Client: How does an antibody grip a surface that mixes acidic side chains, exposed backbone and hydrophobic patches? My target is a PepSY domain-containing protein from Alphaproteobacteria.

Target sequence: MKRNSRLSILVLSLLFSPSAVAPAQAETCSRRMGPYLTNDAAAAAAQEIQGAGYETSGIWGEGGIVSDWSNRRYFFNIFFDC

Starting Fv: VH: EVQLEQSGAELMKPGASVKISCKATGYRARGYNTEWIKQRPGHSLEWIGEINPLNGEAYYNEKVKGKVTFTADASSNTAYMQLSSLTSEDSAVYYCARWFNTHHYWGQGTTLTVSS VL: DIELTQSPATLSVTPGDSVSLSCRASQSVYSNLHWYQQKSHESPRLLIKYAKTLESGIPSRFSGSGSGTDFTLSINSVETEDFGVYFCQQRSLFPYTFGGGTKLDIK

Folding the sequences together gives this model.
Amino acid sequence: MKRNSRLSILVLSLLFSPSAVAPAQAETCSRRMGPYLTNDAAAAAAQEIQGAGYETSGIWGEGGIVSDWSNRRYFFNIFFDC
Amino acid sequence: EVQLEQSGAELMKPGASVKISCKATGYRARGYNTEWIKQRPGHSLEWIGEINPLNGEAYYNEKVKGKVTFTADASSNTAYMQLSSLTSEDSAVYYCARWFNTHHYWGQGTTLTVSS
Amino acid sequence: DIELTQSPATLSVTPGDSVSLSCRASQSVYSNLHWYQQKSHESPRLLIKYAKTLESGIPSRFSGSGSGTDFTLSINSVETEDFGVYFCQQRSLFPYTFGGGTKLDIK
Repeated sequence: MKRNSRLSILVLSLLFSPSAVAPAQAETCSRRMGPYLTNDAAAAAAQEIQGAGYETSGIWGEGGIVSDWSNRRYFFNIFFDC
Repeated sequence: EVQLEQSGAELMKPGASVKISCKATGYRARGYNTEWIKQRPGHSLEWIGEINPLNGEAYYNEKVKGKVTFTADASSNTAYMQLSSLTSEDSAVYYCARWFNTHHYWGQGTTLTVSS
Repeated sequence: DIELTQSPATLSVTPGDSVSLSCRASQSVYSNLHWYQQKSHESPRLLIKYAKTLESGIPSRFSGSGSGTDFTLSINSVETEDFGVYFCQQRSLFPYTFGGGTKLDIK
């Protein structure tokens, strides 16, 4: 969870919108995580977040070229109540 | 409890386009990605992709690139999948689904039949 | 894409038998492997999440094991309501993928 410090910032968004929304229908927010250098690094981060009770998307890659995928970077989304 | 209600069965001709809807209702339905899954008779389940209903961000299985377009209407909590240039290979049951709070909610399925 | 290979394709058993269904991934999916049951003319139903965790409302005769690339769904003392098709799904890497399914038939 230490790499998830930005999730705390997003939870603070509830302070800017004291919630007429929360009692009846809570909002769901998402935050993009990454870049990660490898799929394994993204998977480890996603596992930690899932272990803390948050939902995540699947991992996807962006970038790199056919001749050299070493520049490919990996991402996922976190979903949380806000 | 989340419920997903899909639009009704479709009978289409090759070359046409069709749009299938998935309306979510329930306490925690908002904001979670709506997935689309294809199942042809005699074949396994195929994940087509998903869309974030709040910001419209979509992820497509590369196998359906150019075939499928996702849209969403946040105000009605409804996601849409459009299939274009229909062929007999598109005949299938199409499910929408949402993974939320470690549960996986599924729509009832929409049967698409493409015949000449 | 991560390929999931399920075996056997079909399994014929008598109620009361215990069975194990296999799912093998072409690369590690860690514990992000899930099991579904699909009965004729119905949507799939989640049974086991994250390889080992029983979904709420699913009978305790179902259990899951494995991590990484090799996973097993076990049904202790099969009941008649258990017949149908079982799918595994990985949710680690996009695109999410399903196995080919194992059909559980009455003998």

Consultant: It must compensate polar groups for the water they lose while covering the nonpolar ones. All structures and outcomes here are computed, not measured. Numbering is sequential along each chain; binder residues carry VH or VL, and unprefixed residues are the target's.

Client: Do VH W99M and VH N101R improve binding over the start?

Consultant: Yes, predicted binding improves, and both enter the working design. In CDR-H3, VH Met99 still rests against Glu55 but gives up the tryptophan's hydrogen bond. VH Asn101 only grazes Glu55, whereas the long, positive arginine forms a salt bridge with Asp81. That pairing plausibly helps, though this step cannot separate the edits.

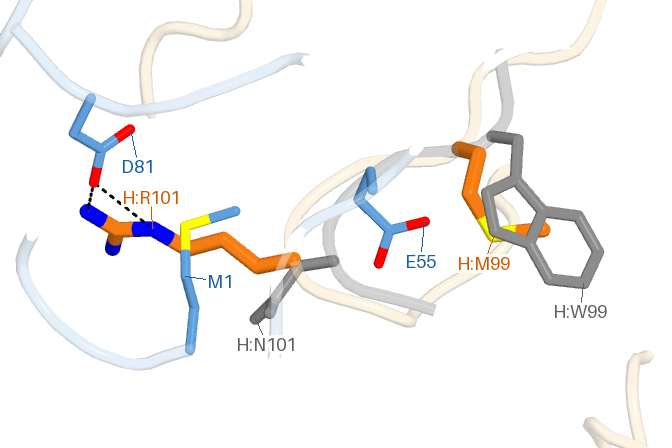
VH W99M and VH N101R near target Met1, Glu55 and Asp81, with old side chains gray, new ones orange and target residues blue. Each close-up shows one of several predicted models, with close polar atoms joined by dashes; the text goes by what most predictions agree on, which may be fewer bonds.

Client: Do VL N32L and VL Y96L disrupt association?

Consultant: Yes, predicted association weakens, and no reliable pose emerges. VL Asn32 merely brushes Gln50, but VL Tyr96 covers Gly58 and hydrogen-bonds to its backbone. A leucine side chain cannot supply that bond, which may contribute.

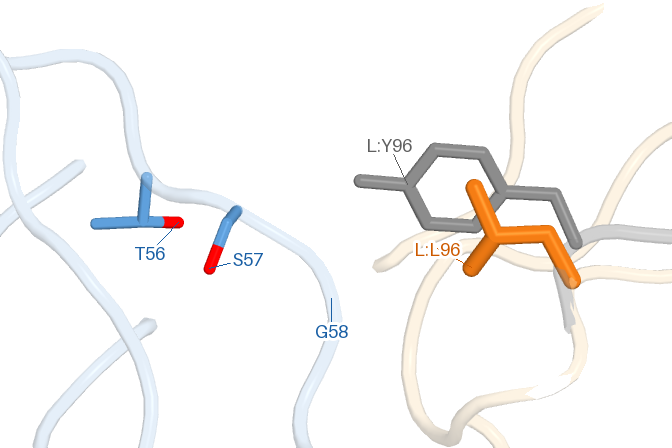
VL Y96L beside target Thr56, Ser57 and Gly58.

Client: Where does VH R28M with VL S31N land relative to the working design?

Consultant: Below it, by prediction. VH Arg28 skims Ala26, Glu27 and Thr28, and methionine only Ala26. VL Asn31 adds a faint touch on Gln50 to serine's on Gln47. Such marginal contacts don't explain the decline.

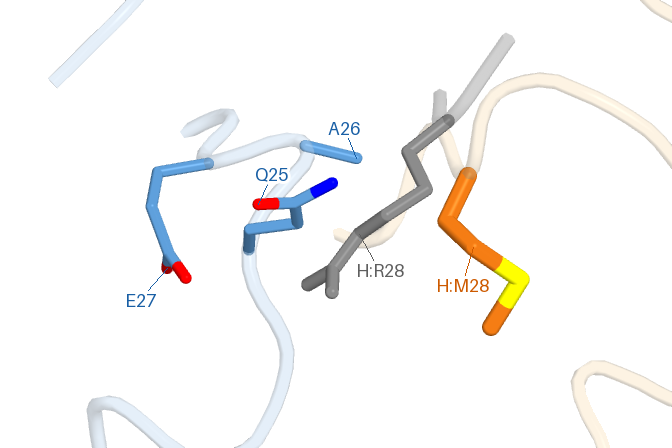
VH R28M beside target Gln25, Ala26 and Glu27.

Client: Will VL Y30T and VL R91E let the binder engage more strongly?

Consultant: No, far less strongly in the model, with no dependable pose. VL Tyr30 in CDR-L1 hydrogen-bonds to Asp40 and lies against Ala43; threonine is probably too short for that. VL Arg91 hardly meets Gly58, but reversing its charge could also matter.

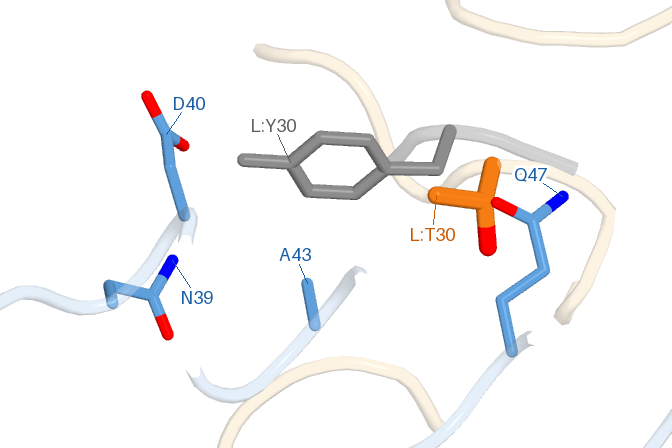
VL Y30T near target Asp40 and Ala43.

Client: Does VL F94Y improve binding?

Consultant: Yes, predicted binding improves, and the edit is kept. This CDR-L3 residue retains its packing on Ser57, Gly58 and Trp60 and its backbone bond with Ile59, though it stops packing against Ile59. Elsewhere, VH Tyr32 leaves Thr28 to contact Phe80 and hydrogen-bond to Asp81. The added hydroxyl has no evident partner, so the benefit may be indirect.

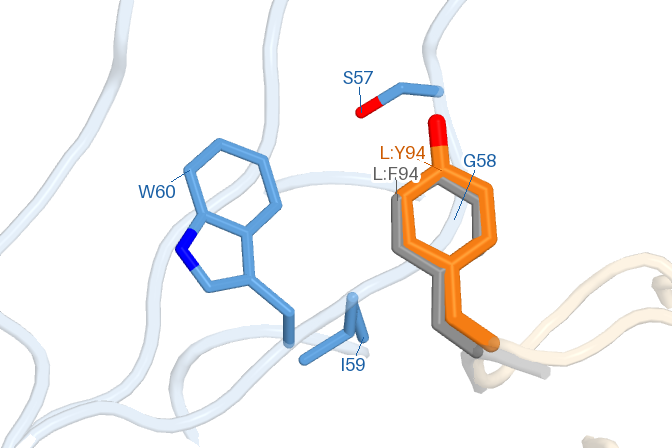
VL F94Y alongside target Ser57 through Trp60.

Client: Do VH R101N and VL Y94H disrupt association?

Consultant: Yes, severely, the predictions say, leaving no trustworthy pose. Neutral asparagine cannot form the Asp81 salt bridge, and histidine offers a smaller, more polar ring to Ser57, Gly58 and Trp60.

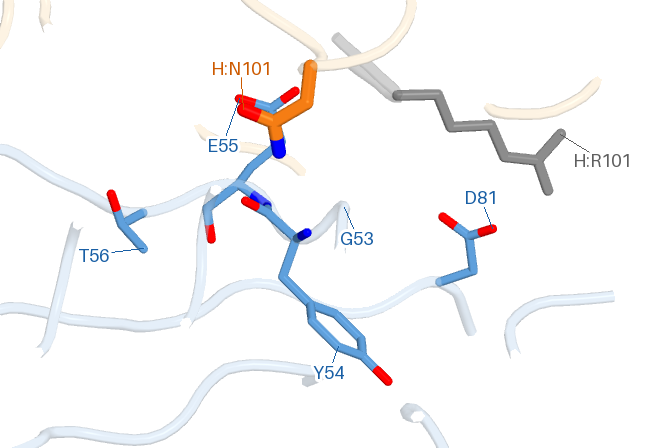
VH R101N laid onto the earlier pose, near target Glu55 and Asp81.

Client: Where does VL N32R with VL S92L land?

Consultant: On par, as computed, so neither is kept. VL Arg32 replaces a glancing Gln50 contact with hydrogen bonds to Thr56 and the Ala46 backbone. VL Leu92 preserves serine's backbone bond with Ile59 and adds packing on Ala43 and Ile59. However, the pose shifts and VH Tyr32 loses Phe80 and Asp81, perhaps cancelling the gains.

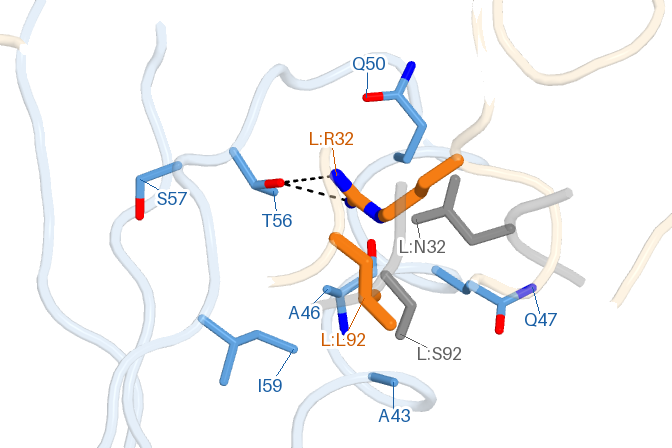
VL N32R and VL S92L near target Ala43, Ala46, Thr56 and Ile59.

Client: Will VL Y94H alone strengthen engagement?

Consultant: No, modelled engagement weakens. Histidine holds Ile59 and Trp60 but loses Ser57 and Gly58, and the binder moves, taking VH Tyr32 off Phe80 and Asp81. The drop is smaller than with VH R101N included, which suggests VH Arg101 contributes in its own right.

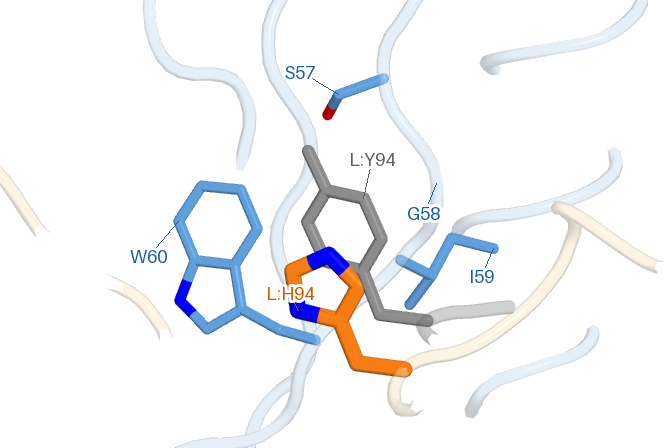
VL Y94H alongside target Ser57 through Trp60.

Client: Do VH R101T and VL Y30N improve binding?

Consultant: No, predicted binding declines sharply, and the pose is uncertain. Threonine cannot replace the charge facing Asp81, and asparagine lacks tyrosine's reach toward Asp40 and Ala43. Either loss could be responsible.

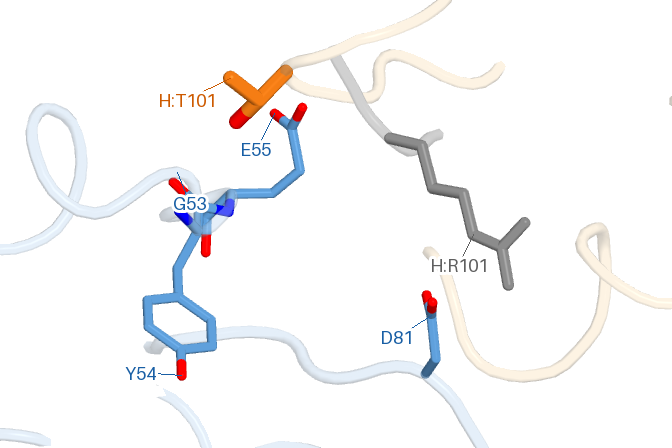
VH R101T overlaid on the earlier pose, near target Glu55 and Asp81.

Client: Do VH R101G and VL L93Q disrupt association?

Consultant: Yes, heavy disruption is predicted, without a settled pose. Glycine removes the Asp81 salt bridge and may loosen CDR-H3, while glutamine puts a polar amide where VL Leu93 meets hydrophobic Ile59.

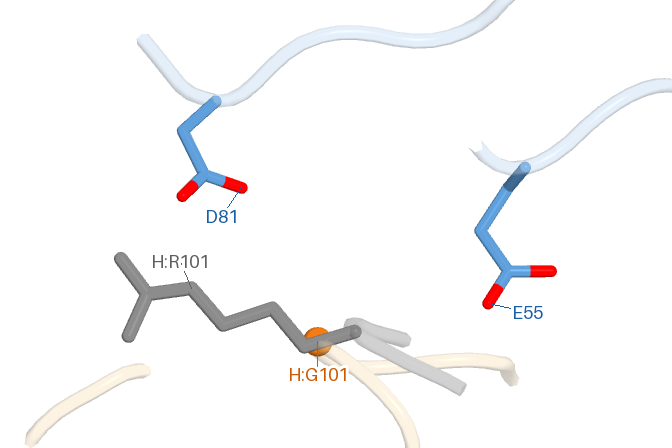
VH R101G overlaid on the earlier pose, near target Glu55 and Asp81.

Client: Where does VH R101N with VL L93F land?

Consultant: Below the working design, by prediction. VL Phe93 keeps leucine's Ile59 contact and adds Asn39. But VH Asn101 only brushes Glu55 instead of pairing with Asp81, and VH Tyr32 loses Phe80 and Asp81. The larger ring apparently cannot compensate.

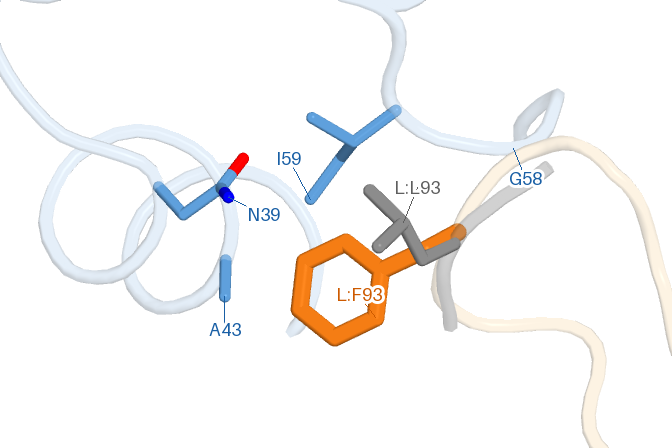
VL L93F near target Asn39 and Ile59.

Client: Will VH Y59I and VL Y94H strengthen engagement?

Consultant: No, it is expected to be far weaker. VH Tyr59 in CDR-H2 lightly touches Trp60; isoleucine finds no lasting contact. VL His94 again loses Ser57 and Gly58, and in the shifted pose VH Tyr32 releases Glu55, Phe80 and Asp81. Histidine alone costs less, so VH Tyr59 seems to matter more than its light contact implies.

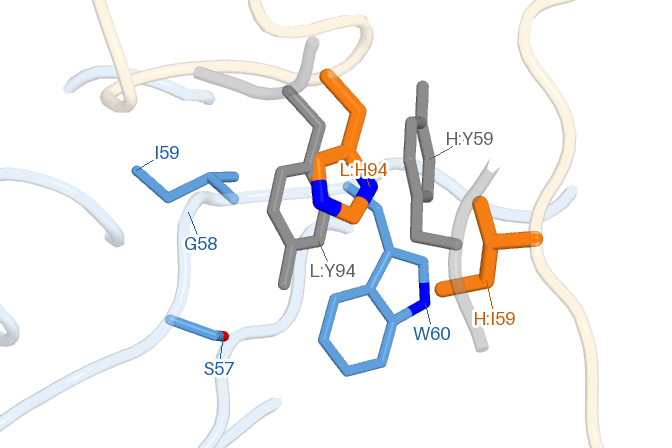
VH Y59I and VL Y94H near target Ser57 through Trp60.

Client: Do VL Y30K and VL R91H improve binding?

Consultant: No, computed binding falls steeply. VL Lys30 turns tyrosine's Asp40 hydrogen bond into a salt bridge and lies against Ala43 and Ala44, while VL His91 loses a faint Gly58 contact. Asp81 pairs with VH Arg28, abandoning VH Arg101 and VH Tyr32. New salt bridges need not repay what they displace.

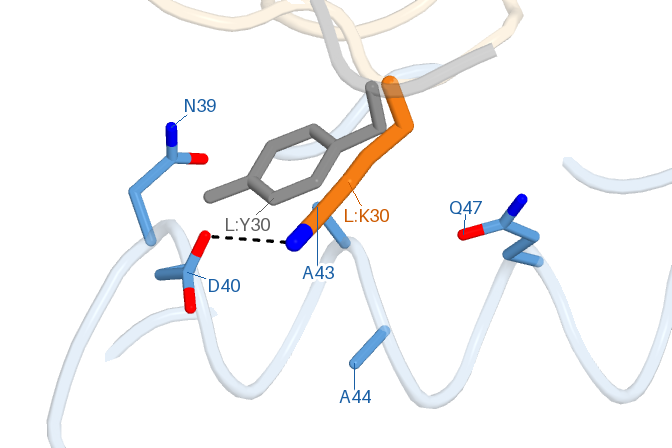
VL Y30K near target Asp40, Ala43 and Ala44.

Client: Do VH N33P and VH T102F disrupt association?

Consultant: No, predicted association is promoted, and both join the working design. VH Pro33 sits against Phe79 just as asparagine does, and might stiffen CDR-H1. VH Phe102 keeps threonine's backbone hydrogen bond to Glu55 and spreads its ring over Gly53, Tyr54 and Glu55. The VH Phe100 backbone also gains a bond to Glu55. Better coverage of this loop is a plausible cause, but neither edit is isolated.

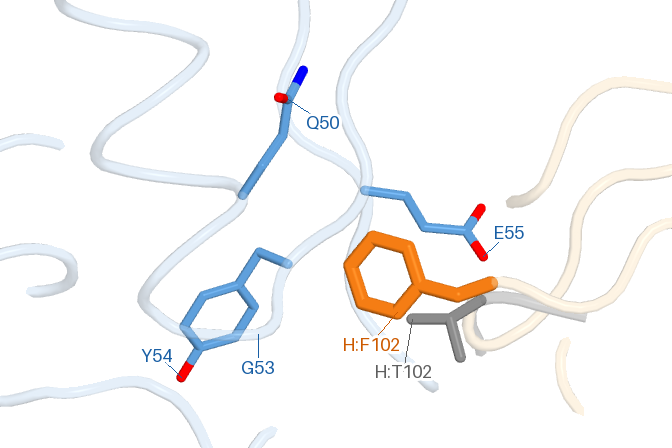
VH T102F beside target Gly53, Tyr54 and Glu55.

Client: Where does VL S92L alone land?

Consultant: On par in the predictions, so serine stays. Leucine again adds packing on Ala43 and Ile59 and keeps the backbone bond, but VH Phe100 loses its bond to Glu55, possibly an even trade.

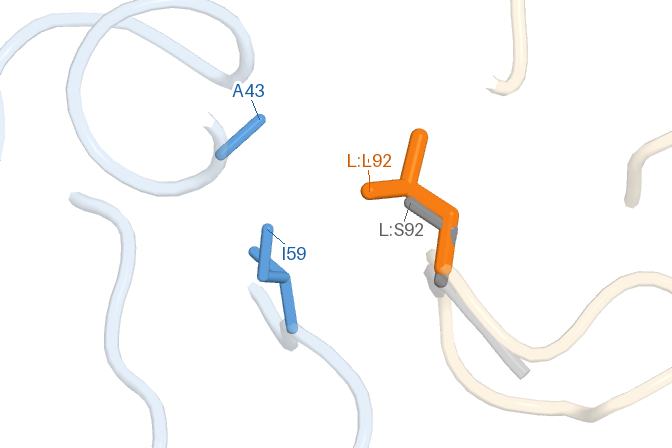
VL S92L beside target Ala43 and Ile59.

Client: Will VH L54Q and VH F100G strengthen engagement?

Consultant: No, modelled engagement weakens. VH Gln54 contacts Cys29 as leucine does. VH Gly100 and VH Arg101 both lose their backbone bonds to Glu55, although the arginine picks up Gly53. Glycine's flexibility may unsettle the loop that presents those bonds.

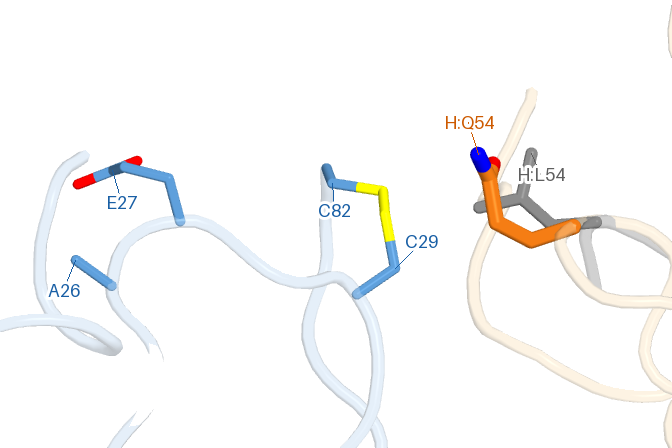
VH L54Q near target Cys29 and Cys82.

Client: Do VH P33Y and VL Y94M improve binding?

Consultant: No, predicted binding declines. VH Tyr33 still meets Phe79, and VL Met94 keeps the backbone bond while trading packing on Ser57 for Ile59. The pose shifts, and VH Tyr32 loses Phe80 and Asp81. Either added bulk in CDR-H1 or the missing CDR-L3 ring could cause that.

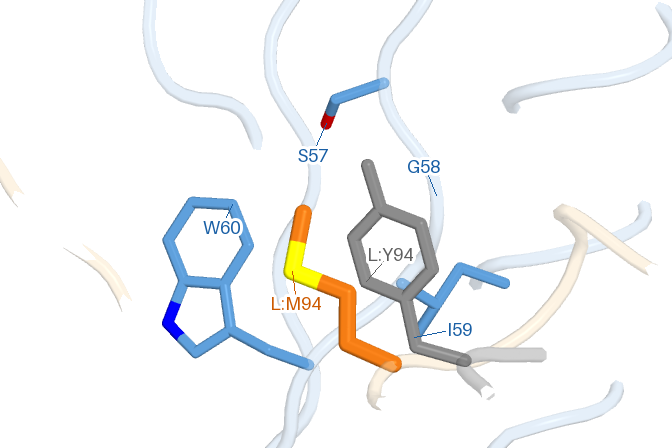
VL Y94M alongside target Ser57 through Trp60.

Client: Which design is best overall?

Consultant: The one carrying VH N33P, W99M, N101R and T102F with VL F94Y. It is predicted to bind far better than the start, with a confidently modelled interface.

Its sequence: VH: EVQLEQSGAELMKPGASVKISCKATGYRARGYPTEWIKQRPGHSLEWIGEINPLNGEAYYNEKVKGKVTFTADASSNTAYMQLSSLTSEDSAVYYCARMFRFHHYWGQGTTLTVSS VL: DIELTQSPATLSVTPGDSVSLSCRASQSVYSNLHWYQQKSHESPRLLIKYAKTLESGIPSRFSGSGSGTDFTLSINSVETEDFGVYFCQQRSLYPYTFGGGTKLDIK

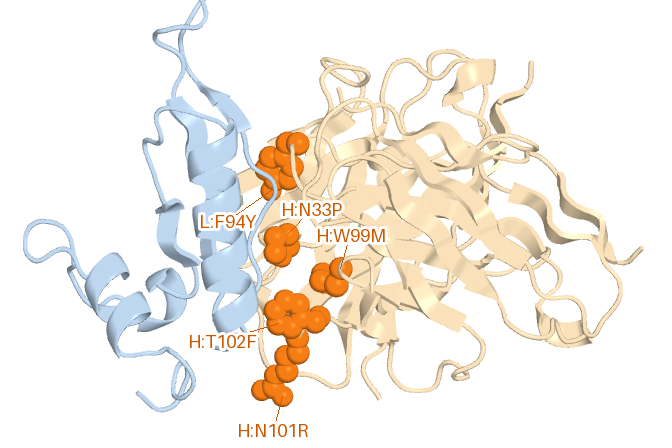
The final complex, with the target pale blue, the binder pale orange and side chains that differ from the start as orange spheres.

Client: What does this target want from a binder?

Consultant: Around Glu55 and Asp81, the predictions favor a long positive side chain at VH 101, tyrosine at VH 32, and a CDR-H3 backbone that hydrogen-bonds to Glu55. Phenylalanines at VH 100 and VH 102, methionine at VH 99 and proline at VH 33 fit that arrangement, though their separate contributions are unresolved.

Along Ser57 to Trp60, they favor tyrosines at VL 94, VL 96 and VH 59, a hydrophobic VL 93, and backbone bonds to Ile59 from VL 92 and VL 94. Serine or leucine serves at VL 92. Keeping VL Tyr30 against Asp40 also looks prudent, although that evidence comes from paired edits.

They disfavor histidine at VL 94, short neutral residues at VH 101 and, more tentatively, glycine in CDR-H3. Extra contacts bring no predicted gain in the variants that give up the existing hold on Asp81.